Mutating a minibinder against a bacterial HTH merR-type domain-containing protein

The target is a bacterial HTH merR-type domain-containing protein.

Target sequence: MTSAKRIRLGKGLMKVGEIAEEAGVMPSTVKFYTEEGLLDVADRTLGGYRLYDRDKTIRRVIAIRAMTSRRLSLSELRPKRN

Starting binder sequence: SEEEEREERLERLFYRLLRLFFRFIESRDPEDEAELLEQIGEVKRAAEEVRDNEELYRTYQYNLRQVEREVERRQ

Predicted complex (target, then binder):
Amino acid sequence: MTSAKRIRLGKGLMKVGEIAEEAGVMPSTVKFYTEEGLLDVADRTLGGYRLYDRDKTIRRVIAIRAMTSRRLSLSELRPKRN
Amino acid sequence: SEEEEREERLERLFYRLLRLFFRFIESRDPEDEAELLEQIGEVKRAAEEVRDNEELYRTYQYNLRQVEREVERRQ
């Protein structure tokens, strides 16, 4: 694990894939929620990759899944709409 | 097709419902609550327009019930 990654995680800032892994969902699901305005992008890396506040974002993904957990919406499984 | 458009509209309305839900729980403003309750009603009405798609209809009835339970739990 790089020093830059360690510092970023210490600030509670996570990339899409890190949110997905911790929340137990696919990265495409996190991207979909972001595009729908359900998740807030807290910052971006110098390369332009989205960074999310860990605690707020994980809680929100879990809440969304709880409200749809027994009847998954097909749109959560479709990463591209256009 | 007209049926596909109804289903897509229902989906958009449901995710707007979730956006309003998260806004309300953060703000606790009565105006945000009123908008959320109005949106719940709109999604219920839109779901009736897809009743012929039994699986989709049941899915949205279930999802709406879960959203309503979360609203009640957080009030």
């Amino acid at each position: 694990m790089t020093s830059a990654k360690r510092i970023r995680l210490g600030k509670g800032l996570m990339k899409v894939g890190e949110i997905a892994e911790e929340a137990g969902v696919m990265p495409s699901t996190v991207k979909f929620y972001t595009e729908e305005g359900l998740l807030d992008v807290a910052d971006r890396t110098l390369g332009g990759y989205r960074l999310y506040d860990r605690d707020k974002t994980i809680r929100r993904v879990i809440a969304i899944r709880a409200m749809t957990s027994r009847r998954l919406s097909l749109s959560e499984l479709r990463p591209k709409r256009n | 097709s007209e049926e596909e458009e109804r289903e897509e509209r229902l989906e958009r309305l449901f995710y707007r419902l979730l956006r309003l839900f998260f806004r309300f729980i953060e703000s606790r403003d009565p105006e945000d609550e009123a908008e959320l309750l109005e949106q719940i009603g709109e999604v219920k009405r839109a779901a009736e327009e897809v009743r012929d798609n039994e699986e989709l209809y049941r899915t949205y009835q279930y999802n709406l019930r879960q959203v309503e339970r979360e609203v009640e739990r957080r009030q």

None of these binders was made or assayed, so every structure and outcome below is a computed prediction.

Step 1. What does Glu11Asp, in helix 1 of the starting binder, do? Prediction: Computed binding is essentially unchanged, and the starting design remains the incumbent, the best so far. Glu11 rests against target Ser75, whereas the shorter Asp only grazes target Leu72. Elsewhere, binder Phe22 gains contact with target Met67, and binder Glu55 forms a salt bridge with target Arg71, without net benefit.

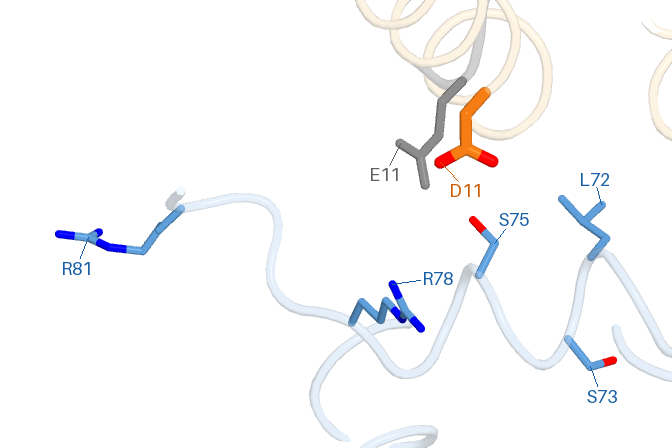
Glu11Asp, with the old side chain in gray, the new one in orange, and target residues including Leu72 and Ser75 in blue. Throughout, dashed lines are the polar contacts of just the one model drawn; the text goes by what most predictions agree on, which may be fewer bonds.

Step 2. How does the binder fare with Tyr15Glu? Prediction: The mutation is computed to be strongly unfavorable and is dropped. Tyr15, in helix 1, lies against target Phe32 and Leu38 and hydrogen-bonds to target Ser75. The variant cannot be placed reliably on the target. A charged carboxylate is probably a poor substitute for an aromatic ring on this nonpolar patch.

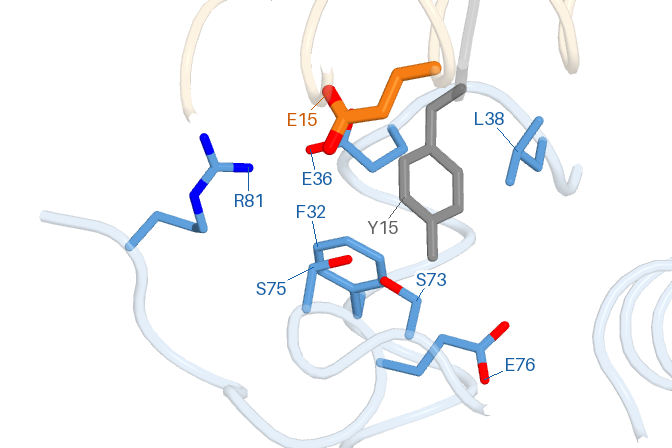
Tyr15Glu, overlaid on the incumbent's pose, near target Phe32, Leu38 and Ser75.

Step 3. What follows from Arg19Tyr + Phe21Leu + Glu26Phe, all in helix 1? Prediction: Computed binding goes down sharply, so the incumbent stays. Arg19 hydrogen-bonds to the backbone of target Glu36, Phe21 touches target Met67, and Glu26 forms salt bridges with target Lys56 and Arg60. No dependable arrangement emerges for the variant. Phe cannot make those salt bridges, but any of the three mutations could contribute.

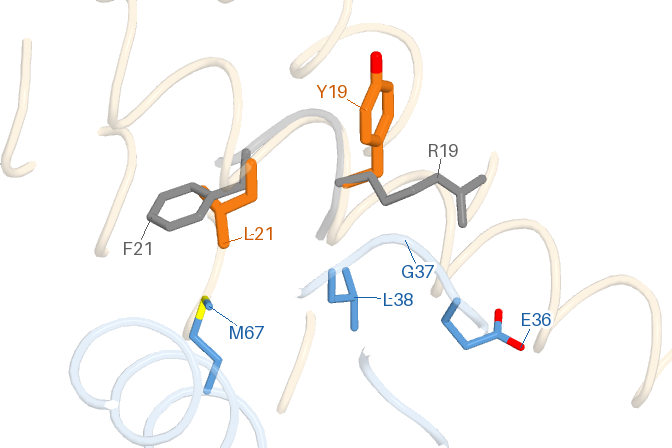
Arg19Tyr and Phe21Leu, overlaid on the incumbent's pose, with target Glu36, Gly37, Leu38 and Met67.

Step 4. How does Leu18Ile + Arg19Lys + Glu26Gln compare with the incumbent? Prediction: This set is predicted to be damaging and is not kept. Leu18, in helix 1, sits against target Leu38 and Met67, and the variant's contacts are uncertain. Ile stays hydrophobic and Lys stays positive, but Gln lacks the charge that complements target Lys56 and Arg60, which may account for part of the loss.

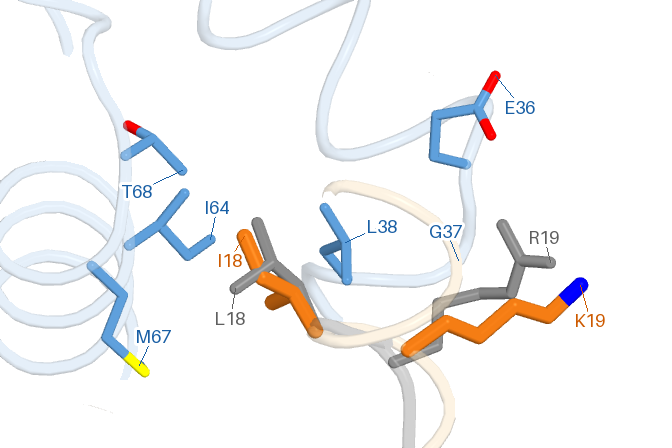
Leu18Ile and Arg19Lys beside target Glu36, Leu38, Ile64 and Met67.

Step 5. What is the effect of Leu18Trp + Phe22Trp + Gln66Tyr? Prediction: The combination is computed to be highly unfavorable and is discarded. In the incumbent, Phe22 of helix 1 nestles among target Leu38, Arg60, Ala63 and Ile64, while binder Leu18 and Gln66 (helix 3) both meet target Met67. Every replacement is bulkier, so crowding is plausible, though the modelled complex is too uncertain to show it.

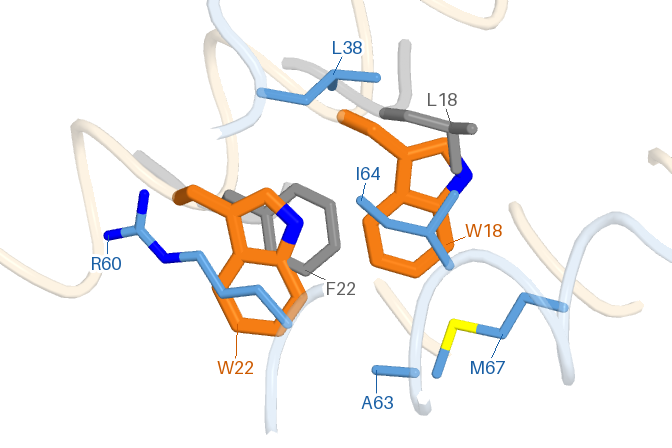
Phe22Trp and Leu18Trp with target Leu38, Arg60, Ala63, Ile64 and Met67.

Step 6. What happens with Arg19Glu + Phe22Tyr + Glu70Gln? Prediction: Computed binding falls steeply, and the incumbent stands. The variant has no trustworthy placement. Arg19Glu reverses a charge near target Glu36, Phe22Tyr adds a hydroxyl to a largely nonpolar contact, and Glu70Gln neutralizes a helix 3 residue lying against target Met67. Repulsion or an unsatisfied hydroxyl could be responsible, but their effects cannot be separated.

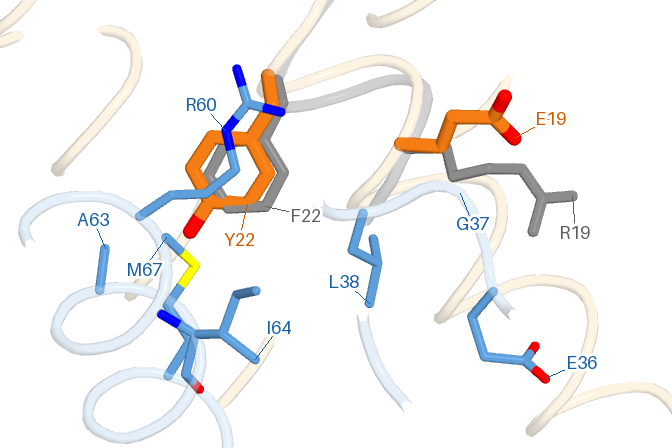
Phe22Tyr and Arg19Glu near target Glu36, Leu38, Arg60 and Ile64.

Step 7. Where does Phe22Leu + Glu26Gln + Tyr62Glu leave the design? Prediction: The result is computed to be unfavorable, and nothing carries forward. Tyr62, in helix 3, only brushes target Ser69. The other mutations remove the ring beside target Ile64 and the charge facing target Lys56 and Arg60. These seem likelier causes, although the new contacts are unresolved.

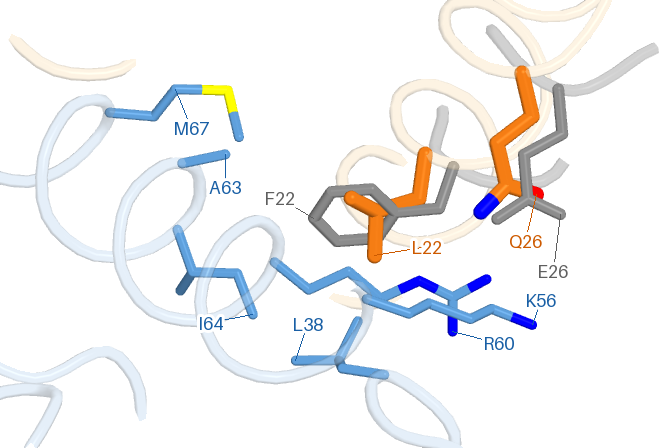
Phe22Leu and Glu26Gln with target Lys56, Arg60, Ala63 and Ile64.

Step 8. What comes of Leu18Val + Tyr62Gln + Asn63Tyr? Prediction: Together they are predicted to be severely damaging and are set aside. Asn63, in helix 3, lies against target Thr68, where Tyr would need more room. Val may reach target Leu38 and Met67 less well than Leu, while binder Tyr62 has little contact to lose. Without a reliable bound structure, these remain guesses.

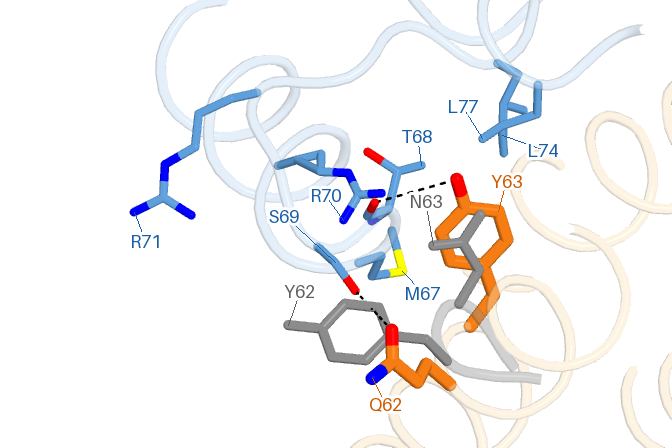
Asn63Tyr and Tyr62Gln near target Met67, Thr68, Ser69 and Arg71.

Step 9. How does Arg19Val + Glu26Asp + Tyr62Phe perform? Prediction: Computed binding goes down, leaving the incumbent in place. Asp keeps the charge that pairs with target Lys56 and Arg60, and Phe keeps a ring, but the Val side chain cannot hydrogen-bond to the backbone of target Glu36. That loss is a reasonable suspect, though how the variant sits is unclear.

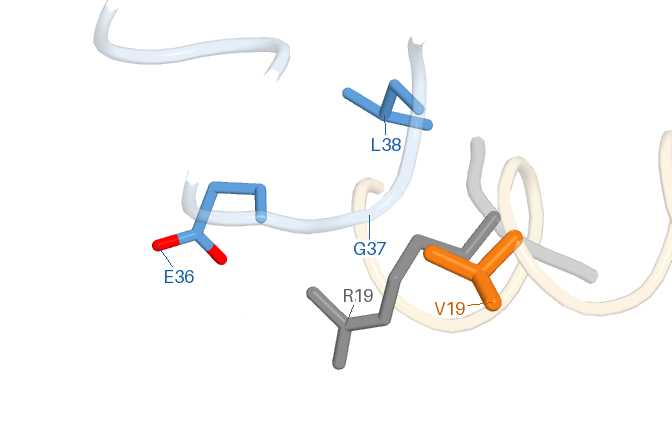
Arg19Val beside target Glu36, Gly37 and Leu38.

Step 10. What does Arg19Ile do alone? Prediction: It is predicted to be damaging and is not adopted. Arg19 runs along target Gly37 and Leu38 and donates a hydrogen bond to the backbone of target Glu36. With Ile, no convincing binding mode appears. This suggests that the target loop needs reach and a polar tip as well as nonpolar contact.

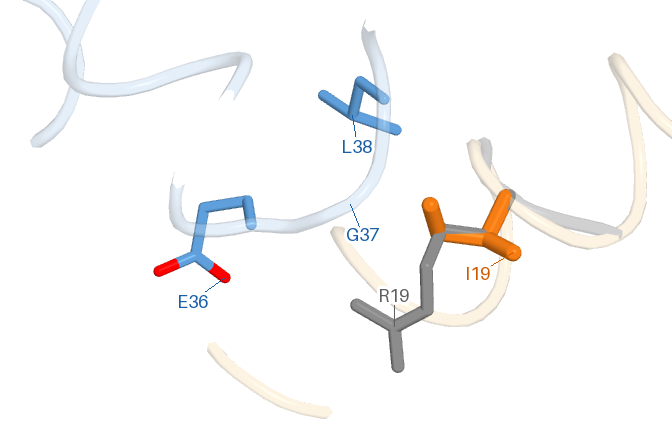
Arg19Ile, overlaid on the incumbent's pose, with target Glu36, Gly37 and Leu38.

Step 11. And what about Asn63Val alone? Prediction: Computed binding drops a long way, and the incumbent is retained. Asn63 contacts target Thr68, whereas the position of Val cannot be established. Val is similar in size but lacks the amide and branches close to the backbone, so polarity or shape probably matters here.

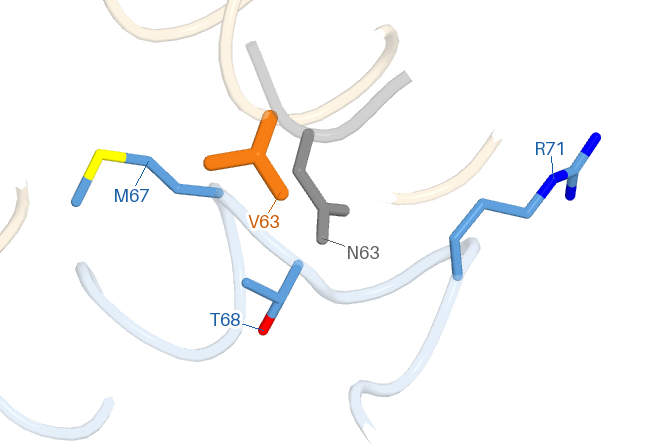
Asn63Val, overlaid on the incumbent's pose, with target Met67, Thr68 and Arg71.

Step 12. How does the design respond to Glu11Lys + Leu18Ala + Glu70Asp? Prediction: The trio is computed to be unfavorable and is left behind. Glu11 touches target Ser75, Leu18 spans target Leu38 and Met67, and Glu70 also meets that methionine. The variant's placement is doubtful. Ala may leave the hydrophobic patch poorly covered, but this step does not isolate it.

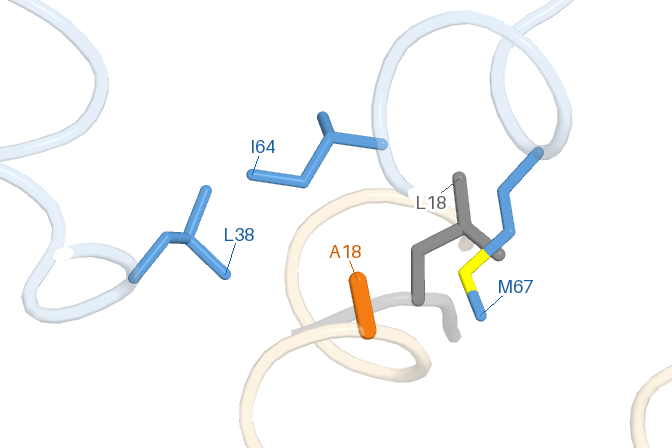
Leu18Ala facing target Leu38, Ile64 and Met67.

Step 13. What does the charge reversal Glu70Lys bring? Prediction: Computed binding goes up, and this variant becomes the incumbent. Lys lies against target Met67 just as Glu does, while binder Phe22 loses contact with target Leu38. The contacts do not explain the gain, and no new salt bridge appears.

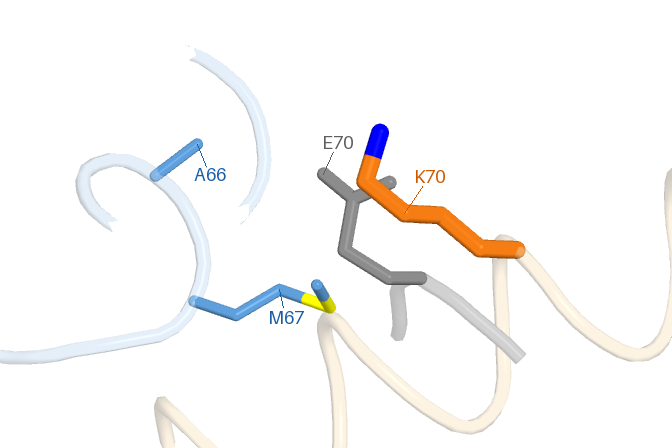
Glu70Lys next to target Ala66 and Met67.

Step 14. With Lys70 in the binder, what does Tyr15Ser + Phe22Trp + Glu55Lys do? Prediction: It is predicted to be very damaging, so the incumbent holds. Ser removes the ring covering target Phe32 and Leu38, Trp enlarges the one beside target Arg60 and Ile64, and Lys, in helix 3, cannot keep Glu55's salt bridge to target Arg71. Each could hurt, and no credible complex is available to distinguish them.

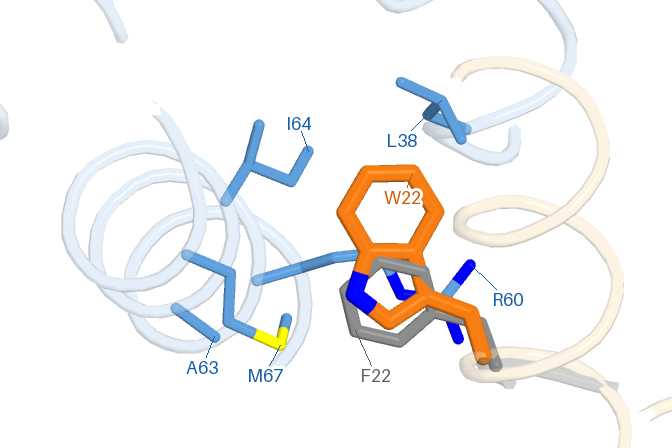
Phe22Trp, overlaid on the incumbent's pose, among target Leu38, Arg60, Ile64 and Met67.

Step 15. What results from Leu18Ile + Thr59His + Gln66Leu? Prediction: The set is predicted to be tolerated, with no clear change, and is not carried forward. Ile18 keeps the contacts with target Leu38 and Met67. In helix 3, position 59 trades target Ser69 for Thr68, and position 66 lets go of target Met67. The binder shifts: its Tyr15 reaches target Thr68, and its Asn63 leaves that residue to hydrogen-bond with the backbone of target Met67. Binder Arg19 and Val67 lose target Leu38 and Met67, respectively, so gains and losses may cancel.

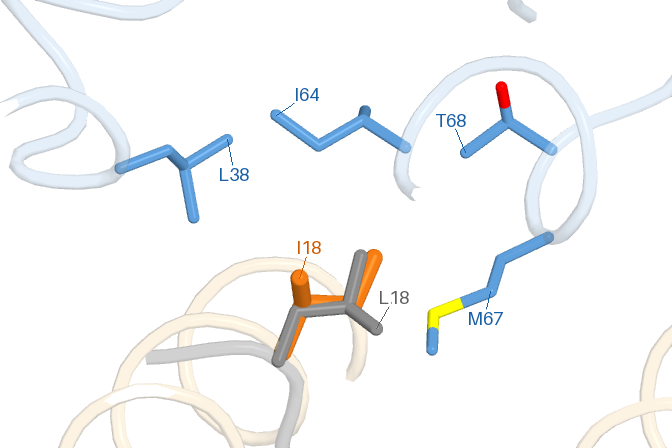
Leu18Ile with target Leu38, Ile64, Met67 and Thr68.

Step 16. How does Phe14Leu + Leu18Ile + Glu26Asp, in helix 1, fare? Prediction: The combination is computed to be favorable, and all three mutations enter the incumbent. Leu14 keeps target Thr68 and adds Met67, while Ile18 adds target Ile64 to Leu38 and Met67. Asp26 preserves the salt bridges to target Lys56 and Arg60, still near the like-charged target Asp40. The binder shifts, and its Tyr15 and Asn63 change partners as in step 15. Binder Phe22 exchanges target Ala63 for Leu38, and binder Phe21 loses target Met67. A closer hydrophobic fit may explain the gain, but no single mutation can be credited.

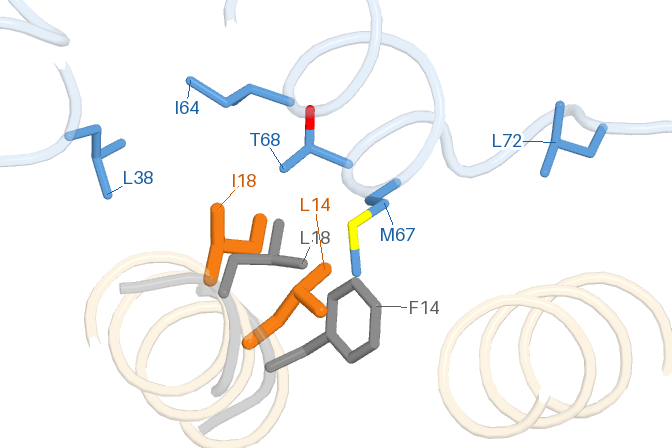
Leu18Ile and Phe14Leu near target Leu38, Ile64, Met67 and Thr68.

Step 17. What is the outcome of Glu7Ala + Arg19Lys + Glu55Asp? Prediction: Computed binding goes down, and the mutations are dropped. Ala7, in helix 1, gives up a salt bridge with target Arg70. Lys19 still lies along target Gly37 and Leu38 but lacks the hydrogen bond to the Glu36 backbone, and binder position 55 remains marginal. Binder Phe21 regains target Met67 as binder Leu14 loses it, and binder Phe22 leaves target Leu38. The missing polar interactions are plausible causes.

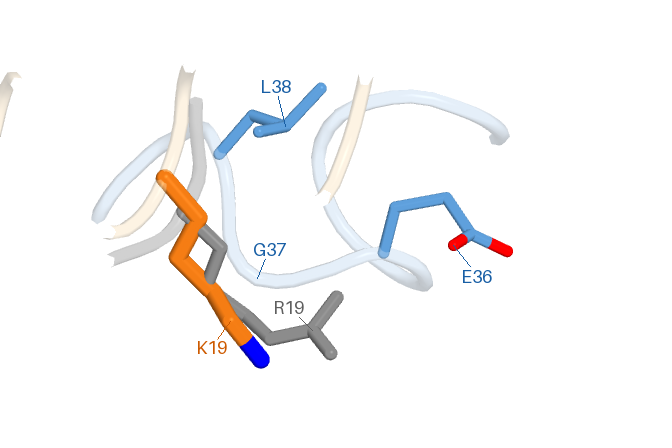
Arg19Lys alongside target Glu36, Gly37 and Leu38.

Step 18. What changes with Ile25Leu + Thr59His + Tyr62Arg? Prediction: This set is predicted to be advantageous and becomes the incumbent. Where Thr59 touches target Leu72, His59 lies against target Thr68 and Arg70 and hydrogen-bonds to the backbone of target Ser69. Position 25, in helix 1, only skims target Arg60 either way, and Arg62 trades contact with target Leu77 for a faint one with Ser69. Binder Leu14 and Phe22 lose target Met67 and Leu38, respectively. His59 may drive the gain, but it is not isolated, and the set containing it in step 15 brings no improvement.

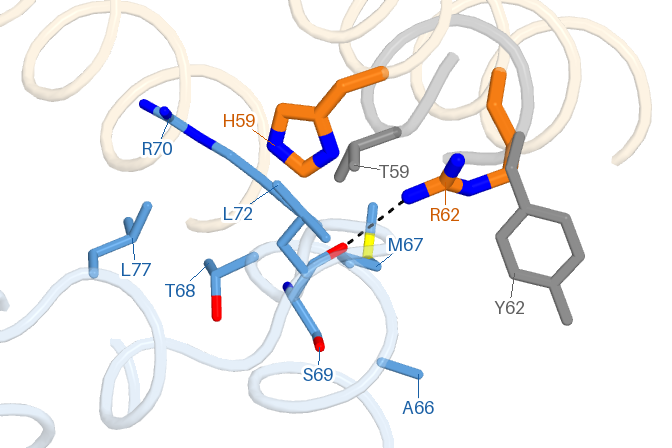
Thr59His and Tyr62Arg with target Thr68, Ser69, Arg70, Leu72 and Leu77.

Step 19. What does Phe22Leu do by itself? Prediction: It is computed to be strongly unfavorable, so Phe22 stays. Both side chains contact target Arg60 and Ile64, so the partners alone do not explain the drop. The broad, flat ring may cover this surface more fully than Leu can.

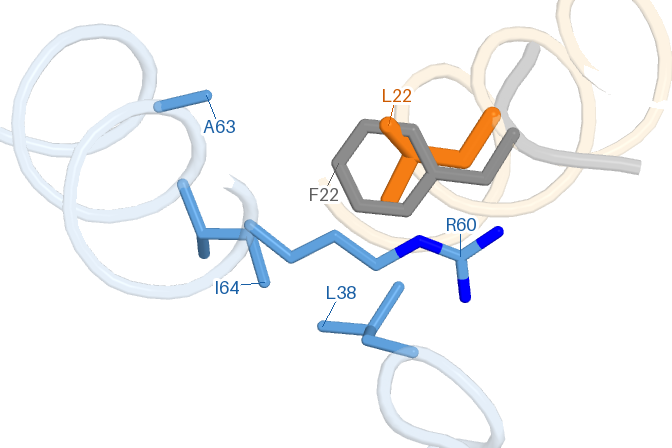
Phe22Leu among target Leu38, Arg60, Ala63 and Ile64.

The best design overall is the incumbent from step 18, which carries Phe14Leu + Leu18Ile + Ile25Leu + Glu26Asp + Thr59His + Tyr62Arg + Glu70Lys. Its computed binding is far better than that of the starting design, and its interface is modelled with confidence.

Final binder sequence: SEEEEREERLERLLYRLIRLFFRFLDSRDPEDEAELLEQIGEVKRAAEEVRDNEELYRHYQRNLRQVERKVERRQ

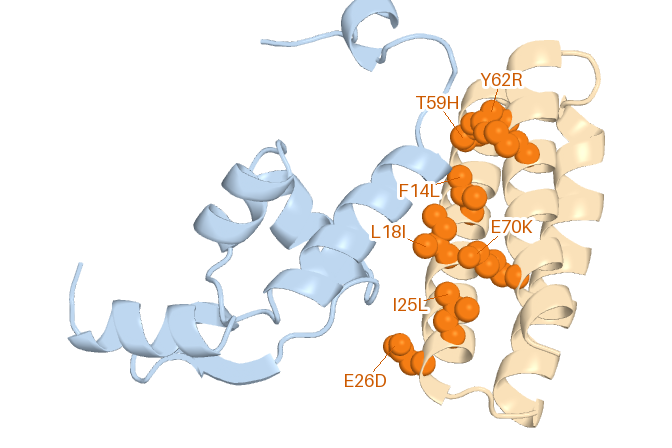
The whole final complex, with the target in pale blue, the binder in pale orange, and side chains that differ from the start as orange spheres.

The predictions favor a binder whose helix 1 covers the nonpolar surface formed by target Phe32, Leu38, Ile64 and Met67. On the binder, that means Tyr at 15, Phe at 22 and a medium aliphatic side chain, Ile or Leu, at 18, flanked by Leu14 and Phe21. They also favor Arg at 19, to reach the backbone of target Glu36, and an acid at 26, to pair with target Lys56 and Arg60.

In helix 3, the favored design uses polar side chains to engage the target backbone: His59 with target Ser69, and Asn63 with target Met67. Lys is preferred to Glu at binder position 70, for reasons the contacts leave open.

The clearest mutations to avoid, each predicted to be damaging alone, are Tyr15Glu, Arg19Ile, Phe22Leu and Asn63Val. With less certainty, since the evidence comes from combinations, the predictions also disfavor larger rings at binder position 22, Trp, Val or Ala at 18, and loss of the negative charge at 26.